# A nanobody against a cyclophilin-like domain

The surface this nanobody covers is a mix of strands and loops, with aromatic side chains and exposed backbone bordered by charged residues. It belongs to a cyclophilin-like domain-containing protein from Pseudomonadota. Nothing here has been tested at the bench: every structure and every effect on binding is a computed prediction.

Target: MKINVIANGKTLSATISNGTSAQDFYKMLPLELELSDYAGEEKISYLPRKLDVSQEPSGVSASIGDINYYAPWGNLAIFYKPHEKSRGLVHLGKFDGDFSAILSGEKIKVRLEKAE

Starting nanobody (VHH): QVQLVESGGGLVQAGGSLRLSCAASGRTISDYIMGWFRQAPGKEREFVAAINPIGSSTYYADSVKGRFTISRDNAKNTVYLQMNSLKPEDTAVYYCAAVLGAPYRYDPLTGFDYWGQGTQVTVSS

A model of the two together, with the target as the first chain:
């Protein structure tokens, strides 16, 4: 399933994975979020409710362009650098291509919506 | 630069309730994970509860689940801890704490940057 991420007038495409947490995230759309930089590795924003992570592995590693969820604090985590496996990190999807528009500045407002 | 001041502590009989408040100043707490910790005499400080910046997710130590509720009012720059069904083992100094961002790679007990002075809660039998 595809979603659009709209930032600064640009529409970016991402693909949501088939896992139960990714499907739960998809059901929340549309969302308007403010992404903030964390650790020089990722952009984060808190979701309006917890995702169901009961069927997920205990953690995953992150690749550039991953759209992940950190279960302990309930935040979306979009990685622009790779990161080793982290307990509590859950994969939701990945950008289909260039996503540099969301990397502008310390904070950026985005809209996430279903593409279909 | 965030200053935290707890209030609402006191003496209460077992089975009773108290509501703690943590007033923040210096900066708004709307971007902060907020938490409550406690320290009994001669013991290490322990995690009690935490709440994410928008209040959509809360976390509790097993010893307080079902009895304590953390909440926040970002418009008032304040965090609360509602403590019900209090037990003598809840007796401690309670501290409000804050951390900016989502330090998901840190132990909650060691990841908080800002701390209040604490408020005493004493639960008598």
């Amino acid at each position: 399933m595809k979603i659009n991420v709209i930032a600064n007038g640009k529409t970016l495409s991402a693909t949501i994975s088939n896992g139960t947490s990714a499907q739960d995230f998809y059901k929340m759309l549309p969302l308007e979020l403010e992404l903030s930089d964390y650790a020089g590795e990722e952009k984060i924003s808190y979701l309006p409710r917890k995702l169901d992570v009961s069927q997920e592995p205990s953690g995953v590693s992150a690749s550039i362009g991953d759209i992940n969820y950190y279960a302990p604090w309930g935040n979306l985590a979009i990685f622009y650098k790779p990161h080793e496996k982290s307990r509590g990190l859950v994969h939701l999807g990945k950008f289909d291509g260039d996503f540099s528009a969301i990397l502008s500045g310390e904070k950026i407002k985005v809209r996430l919506e279903k593409a279909e | 630069q965030v200053q935290l001041v707890e209030s609402g502590g006191g003496l209460v009989q077992a089975g009773g309730s108290l509501r703690l408040s943590c007033a923040a100043s210096g900066r708004t707490i709307s971007d902060y994970i907020m938490g409550w910790f406690r320290q009994a005499p001669g013991k290490e400080r322990e995690f009690v509860a935490a709440i994410n910046p928008i209040g959509s997710s809360t976390y509790y130590a097993d010893s307080v689940k079902g009895r304590f509720t953390i909440s926040r009012d970002n418009a008032k720059n304040t965090v609360y801890l509602q403590m019900n069904s209090l037990k003598p083992e809840d007796t401690a100094v309670y501290y409000c704490a804050a951390v900016l961002g989502a330090p998901y790679r840190y132990d909650p007990l060691t990841g908080f940057d800002y701390w209040g002075q604490g408020t005493q809660v004493t639960v008598s039998s």

Numbering runs sequentially along each chain, not by an antibody scheme. All mutations are in the binder. Each variant is built from and compared with the current lead, which at first is the starting design.

## CDR1 and CDR2

Problem: What is the net effect on binding of S56D, in CDR2?

Solution: A predicted net loss. Binder S56 hydrogen-bonds to the backbone of target L47 and rests against P48, whereas the variant has no reliable placement. A negative charge may sit poorly beside that backbone, despite the target's nearby R49 and K50.

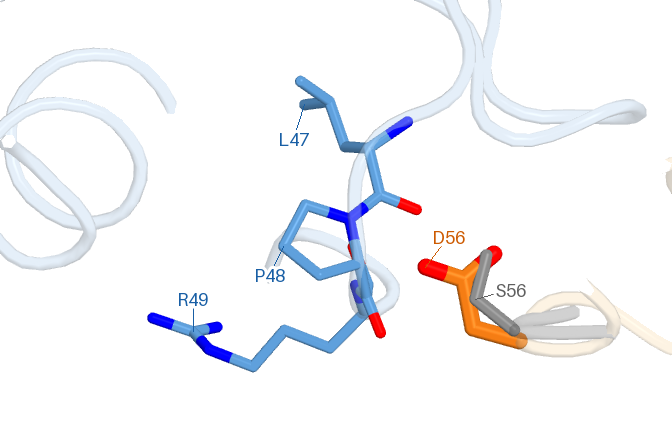
S56D laid onto the earlier pose near target L47, P48 and R49, with the old side chain gray, the new one orange and target residues blue. Each close-up shows one of several predicted models, with close polar atoms joined by dashes; the text follows the consensus of the predictions, so the two can differ.

Problem: Do N52E and P53T, both in CDR2, improve recognition of the target?

Solution: No, predicted recognition worsens. Both original residues lean on target Y46, and binder N52 also hydrogen-bonds to the backbone of target W73. The variant's position is uncertain, and either mutation could be responsible.

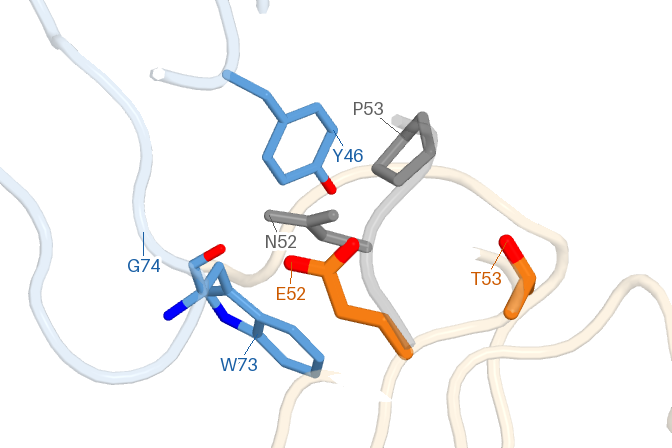
N52E and P53T beside target Y46, W73 and G74.

Problem: Does D31F, in CDR1, improve binding?

Solution: No, it is expected to make binding worse. Binder D31 forms a salt bridge with target K107, which an uncharged ring cannot do. That may be why no convincing complex emerges.

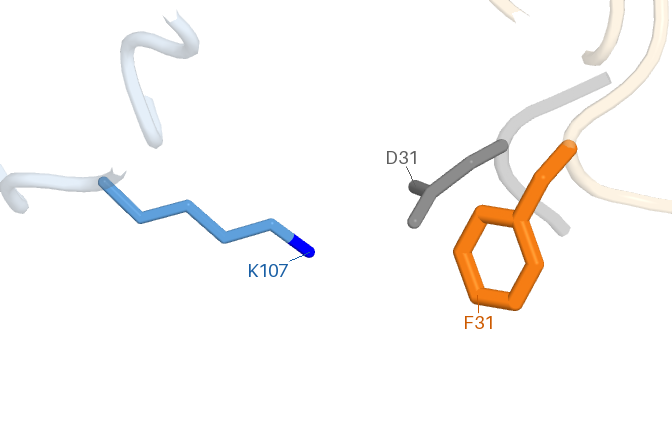
D31F beside target K107.

Problem: What does I33T, also in CDR1, do to the interaction?

Solution: It loosens the modelled interaction. Binder I33 lies against target W73, and the variant docks without confidence. Threonine is smaller and more polar, so it probably covers the indole ring less well.

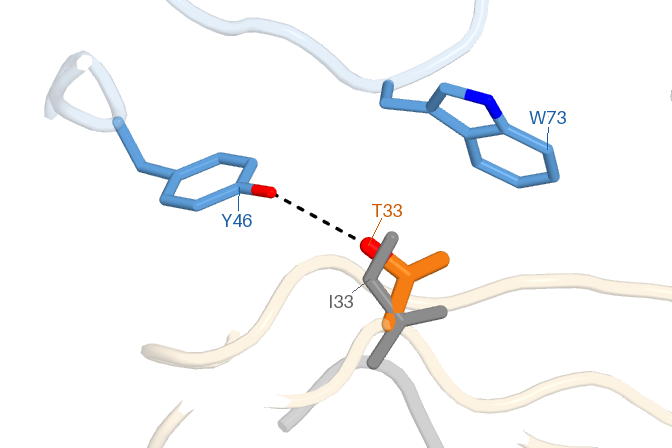
I33T with target Y46 and W73.

Problem: Does I33V raise, lower or preserve binding?

Solution: It lowers predicted binding, and the placement is again unreliable. Valine is nonpolar, so polarity alone cannot explain both results at this position. Isoleucine's extra reach toward target W73 seems to matter.

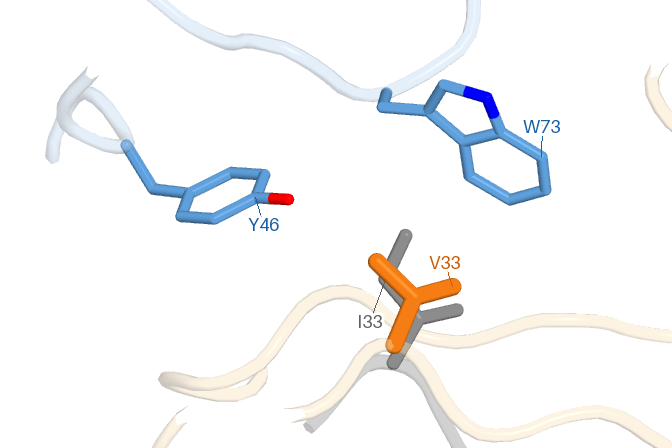
I33V with target Y46 and W73.

Problem: Should we prioritize P53I, in CDR2, when choosing binders to make?

Solution: No, predicted binding falls. Binder P53 sits against target Y46, while the isoleucine variant finds no dependable fit. Proline restricts the backbone, and another nonpolar residue may not hold the same turn.

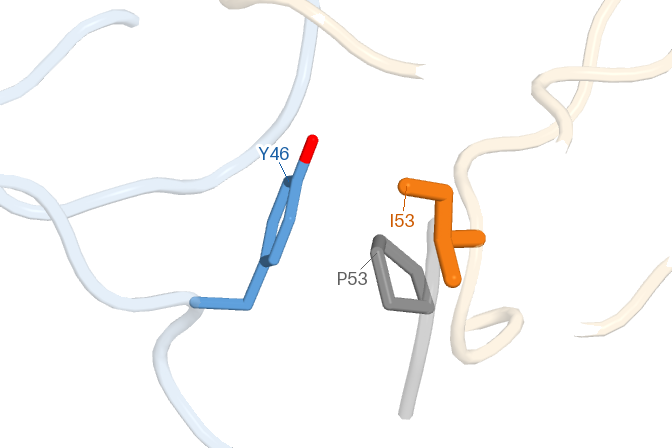
P53I beside target Y46.

Problem: What is the net effect of P53W?

Solution: A net loss in computed binding. Tryptophan offers more surface to target Y46 than proline does, yet the complex is poorly defined. Threonine, isoleucine and tryptophan all appear in weaker predictions, which suggests that proline's compact, rigid shape is what suits this spot.

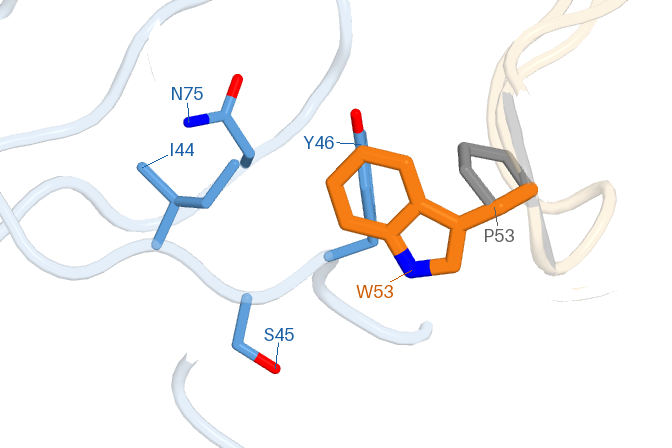
P53W laid onto the earlier pose near target I44, S45, Y46 and N75.

Problem: Does N52S, on its own, improve recognition?

Solution: No, modelled recognition worsens, with no trustworthy placement. Binder N52 both touches target Y46 and bonds to the W73 backbone. Serine may be too short for that job, while the glutamate tried earlier is longer and cannot donate a hydrogen bond.

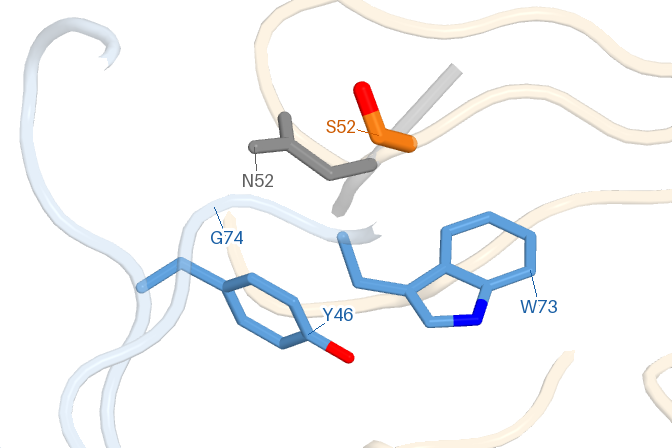
N52S with target Y46, W73 and G74.

## CDR3 and the CDR2 turn

Problem: Does P103L, in CDR3, improve binding?

Solution: No, predicted binding gets worse. Binder P103 only grazes target Y38 and W73, yet the leucine variant cannot be placed with confidence. Such light contacts do not explain the loss, so the starting design remains the current lead.

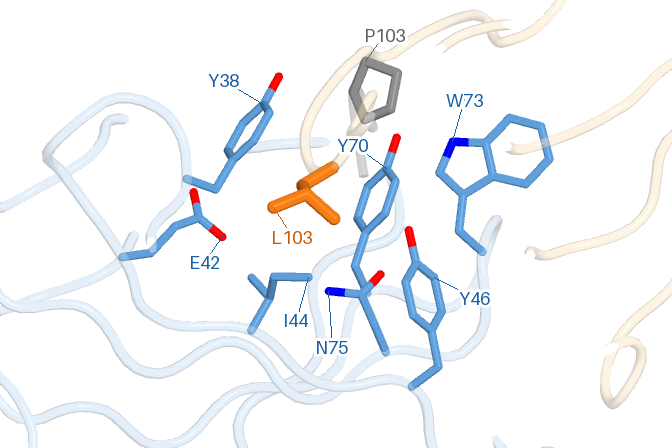
P103L among target Y38, E42, I44, Y46, Y70, W73 and N75.

Problem: What do I54V in CDR2 and A102P in CDR3 do to the interaction?

Solution: They tighten the predicted interaction, and this variant becomes the current lead. Binder V54 keeps isoleucine's contact with target Y46. Binder A102 only brushed target Y38, I44, Y46 and N75, but P102 nestles against Y38 and W73 and makes a backbone hydrogen bond to Y38. Binder P103 also settles onto W73.

In exchange, binder T58 and G101 lose their backbone bonds to target K50 and Y46 respectively, and binder Y104 no longer presses on target E42. A proline ring plausibly suits these aromatic neighbours, but the two mutations share the credit.

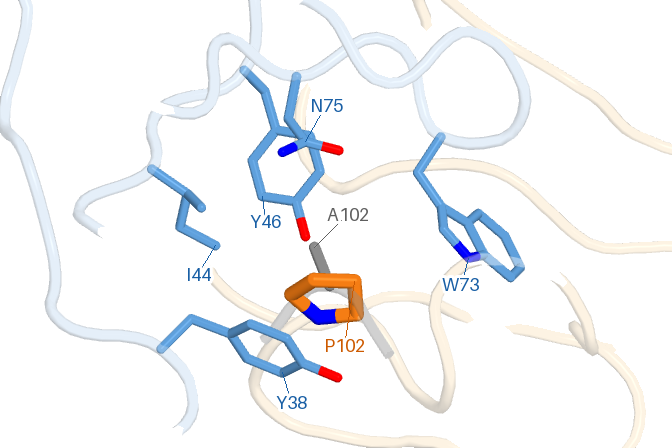
A102P among target Y38, I44, Y46, W73 and N75.

Problem: Does S56T, in CDR2, raise, lower or preserve binding?

Solution: It raises computed binding and is carried forward. Serine's bond to the target L47 backbone and its contact with P48 give way to a light touch on L47, P48 and K50. Meanwhile binder N52 and S57 close onto target W73, with S57 leaving K50. The benefit may come from that shift, and the L47 bond appears dispensable.

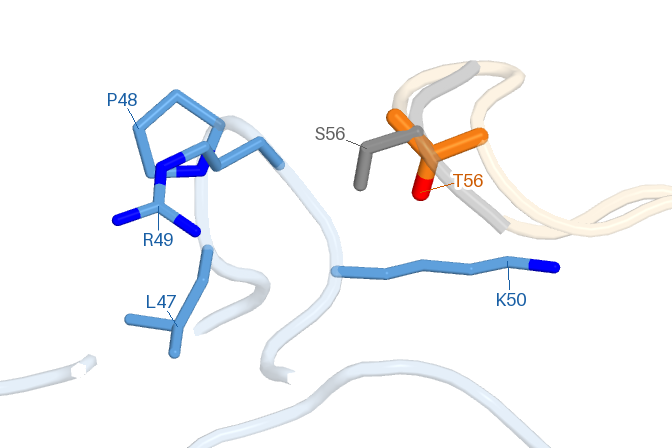
S56T beside target L47, P48, R49 and K50.

Problem: Should we prioritize P108S, in CDR3?

Solution: Yes, predicted binding rises, and it joins the current lead. Binder P108 lay against target P72 and W73 and made a backbone hydrogen bond to W73, whereas S108 has no consistent contact. The contacts do not account for this gain.

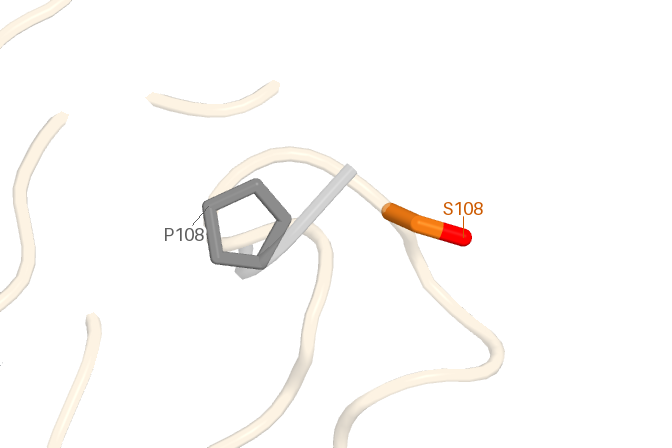
P108S with the old binder laid onto the new pose, where no target residue is close enough to be drawn.

Problem: What is the net effect of P103I with Y104S, both in CDR3?

Solution: A predicted net gain, and both are kept. Binder I103 trades proline's side-chain contact with target W73 for a backbone hydrogen bond to it. Binder Y104 by now only skims target Y70, as does S104. Binder S57 gains a bond to the W73 backbone, P102 reaches target N75, and D31 eases away from the like charge of target E34. Backbone bonds from binder T56 to target K50 and from binder P102 to target Y38 disappear.

Unlike proline, isoleucine has a backbone NH to donate. So does leucine, which fared worse in the starting design, so side-chain shape or the surrounding mutations probably matter too.

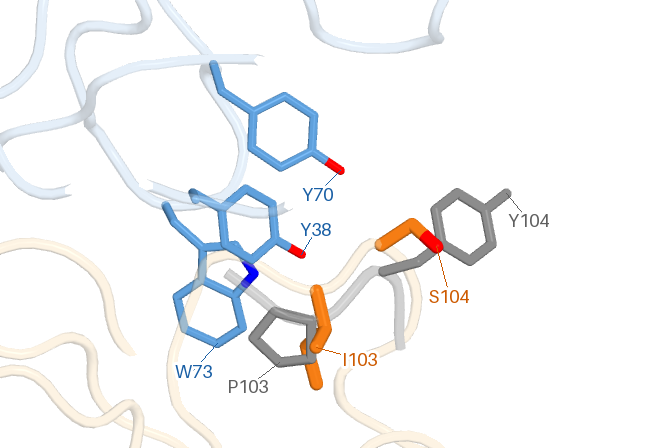
P103I and Y104S with target Y38, Y70 and W73.

## The aromatic patch and its rim

Problem: Do I51L in CDR2 and P102A in CDR3 improve recognition?

Solution: No, predicted recognition worsens sharply, and the complex becomes uncertain. Binder I51 hardly meets target W73, but P102 fits among target Y38, I44, Y70, W73 and N75. Alanine would fill less of that space, though I51L could also disturb CDR2.

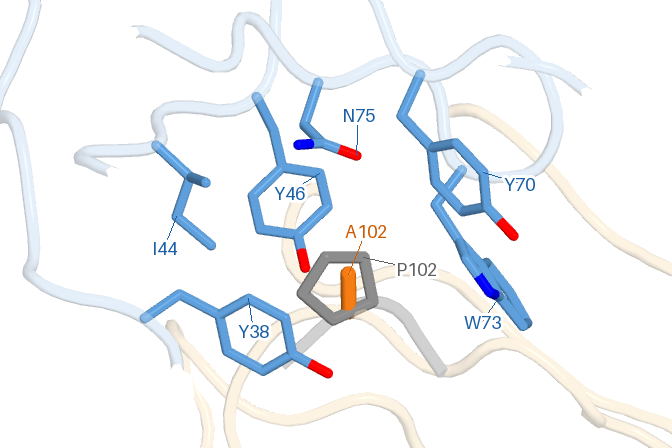
P102A laid onto the earlier pose among target Y38, I44, Y46, Y70, W73 and N75.

Problem: Does D31Y, in CDR1, improve binding?

Solution: No, modelled binding is far worse, with no credible placement. Like phenylalanine, tyrosine cannot keep the salt bridge to target K107, and its hydroxyl appears to be no substitute for the charge.

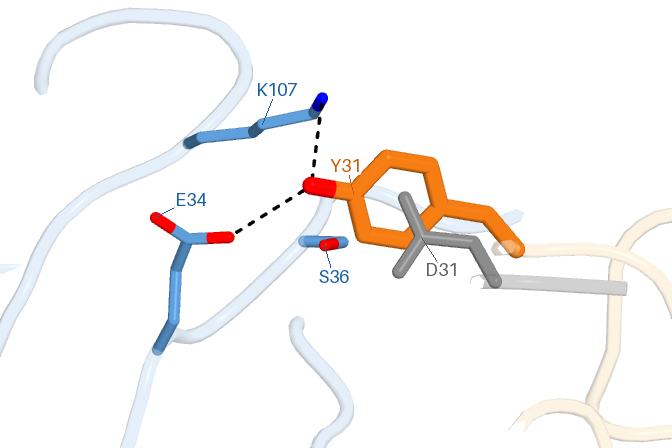
D31Y near target E34, S36 and K107.

Problem: What do I51R in CDR2 and P102S in CDR3 do to the interaction?

Solution: They greatly loosen the computed interaction. Binder R51, like isoleucine, only glances off target W73. Binder S102 hydrogen-bonds to target E42 and N75 but gives up proline's snug aromatic contacts, and binder S57 and I103 lose their bonds to W73. Binder I33 and A50 gain contact with target Y46 and W73 respectively, while D31 nears the like-charged target E34. The new polar bonds seem a poor exchange, although R51 may share the blame.

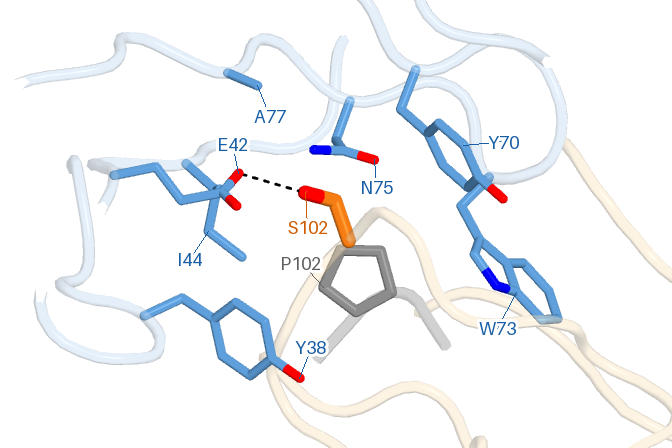
P102S among target Y38, E42, I44, Y70, W73 and N75.

Problem: Does L100F, in CDR3, raise, lower or preserve binding?

Solution: It raises predicted binding and gives a new current lead. Binder L100 scarcely reached target Y38, whereas F100 lies across target S36, Y38 and I44. The broad ring probably covers strand surface that leucine left exposed.

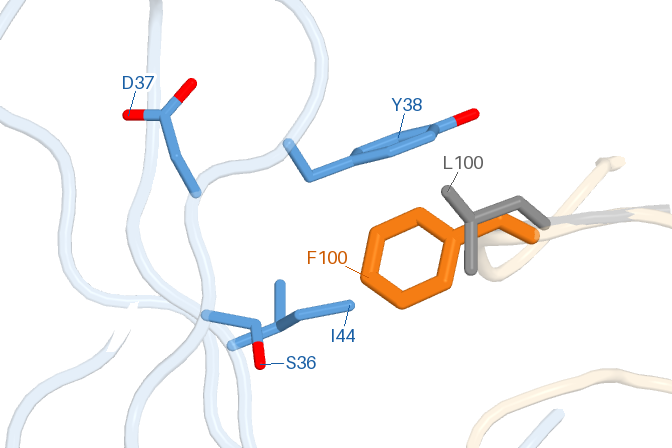
L100F beside target S36, D37, Y38 and I44.

Problem: Should we prioritize S57V in CDR2 with P102I in CDR3?

Solution: No, expected binding falls steeply, and no firm arrangement is found. Binder S57 touches target W73 and bonds to its backbone, using a hydroxyl that valine lacks. Isoleucine may also fit poorly where binder P102 meets target Y38, Y70, W73 and N75. Either change could explain the drop.

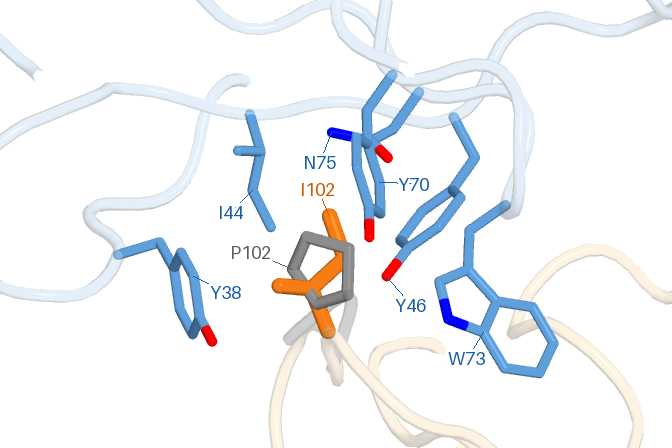
P102I laid onto the earlier pose among target Y38, I44, Y46, Y70, W73 and N75.

## The whole interface

The best design carries I54V, S56T, L100F, A102P, P103I, Y104S and P108S. Its predicted binding is far better than that of the start, and its interface is modelled with confidence.

Final nanobody: QVQLVESGGGLVQAGGSLRLSCAASGRTISDYIMGWFRQAPGKEREFVAAINPVGTSTYYADSVKGRFTISRDNAKNTVYLQMNSLKPEDTAVYYCAAVFGPISRYDSLTGFDYWGQGTQVTVSS

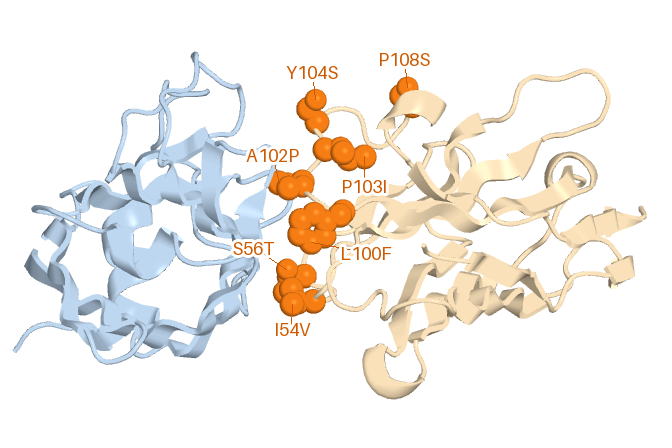
The final complex, with the target pale blue, the binder pale orange and the side chains that differ from the start as orange spheres.

What does this target want from a binder? The predictions favor surrounding its W73, with binder I33, N52, S57, Y59, P102 and Y106 against it and hydrogen bonds from N52, S57 and the I103 backbone. Target Y46 takes binder N52 and the compact, nonpolar P53 and V54. The patch around target Y38 suits an aromatic ring at binder position 100 and proline at 102, although 102 was never changed alone. At the rim, the predictions favor an acidic binder residue 31 facing target K107, even with E34 nearby, and a small, neutral threonine at 56, whose backbone bonds to target K50.

They argue against aromatic rings at binder position 31, shorter side chains at 33, aspartate at 56, and replacing N52, P53 or P102. Hydrogen bonds alone are an unreliable guide: several are lost as predicted binding improves, and those made by S102 do not rescue its variant.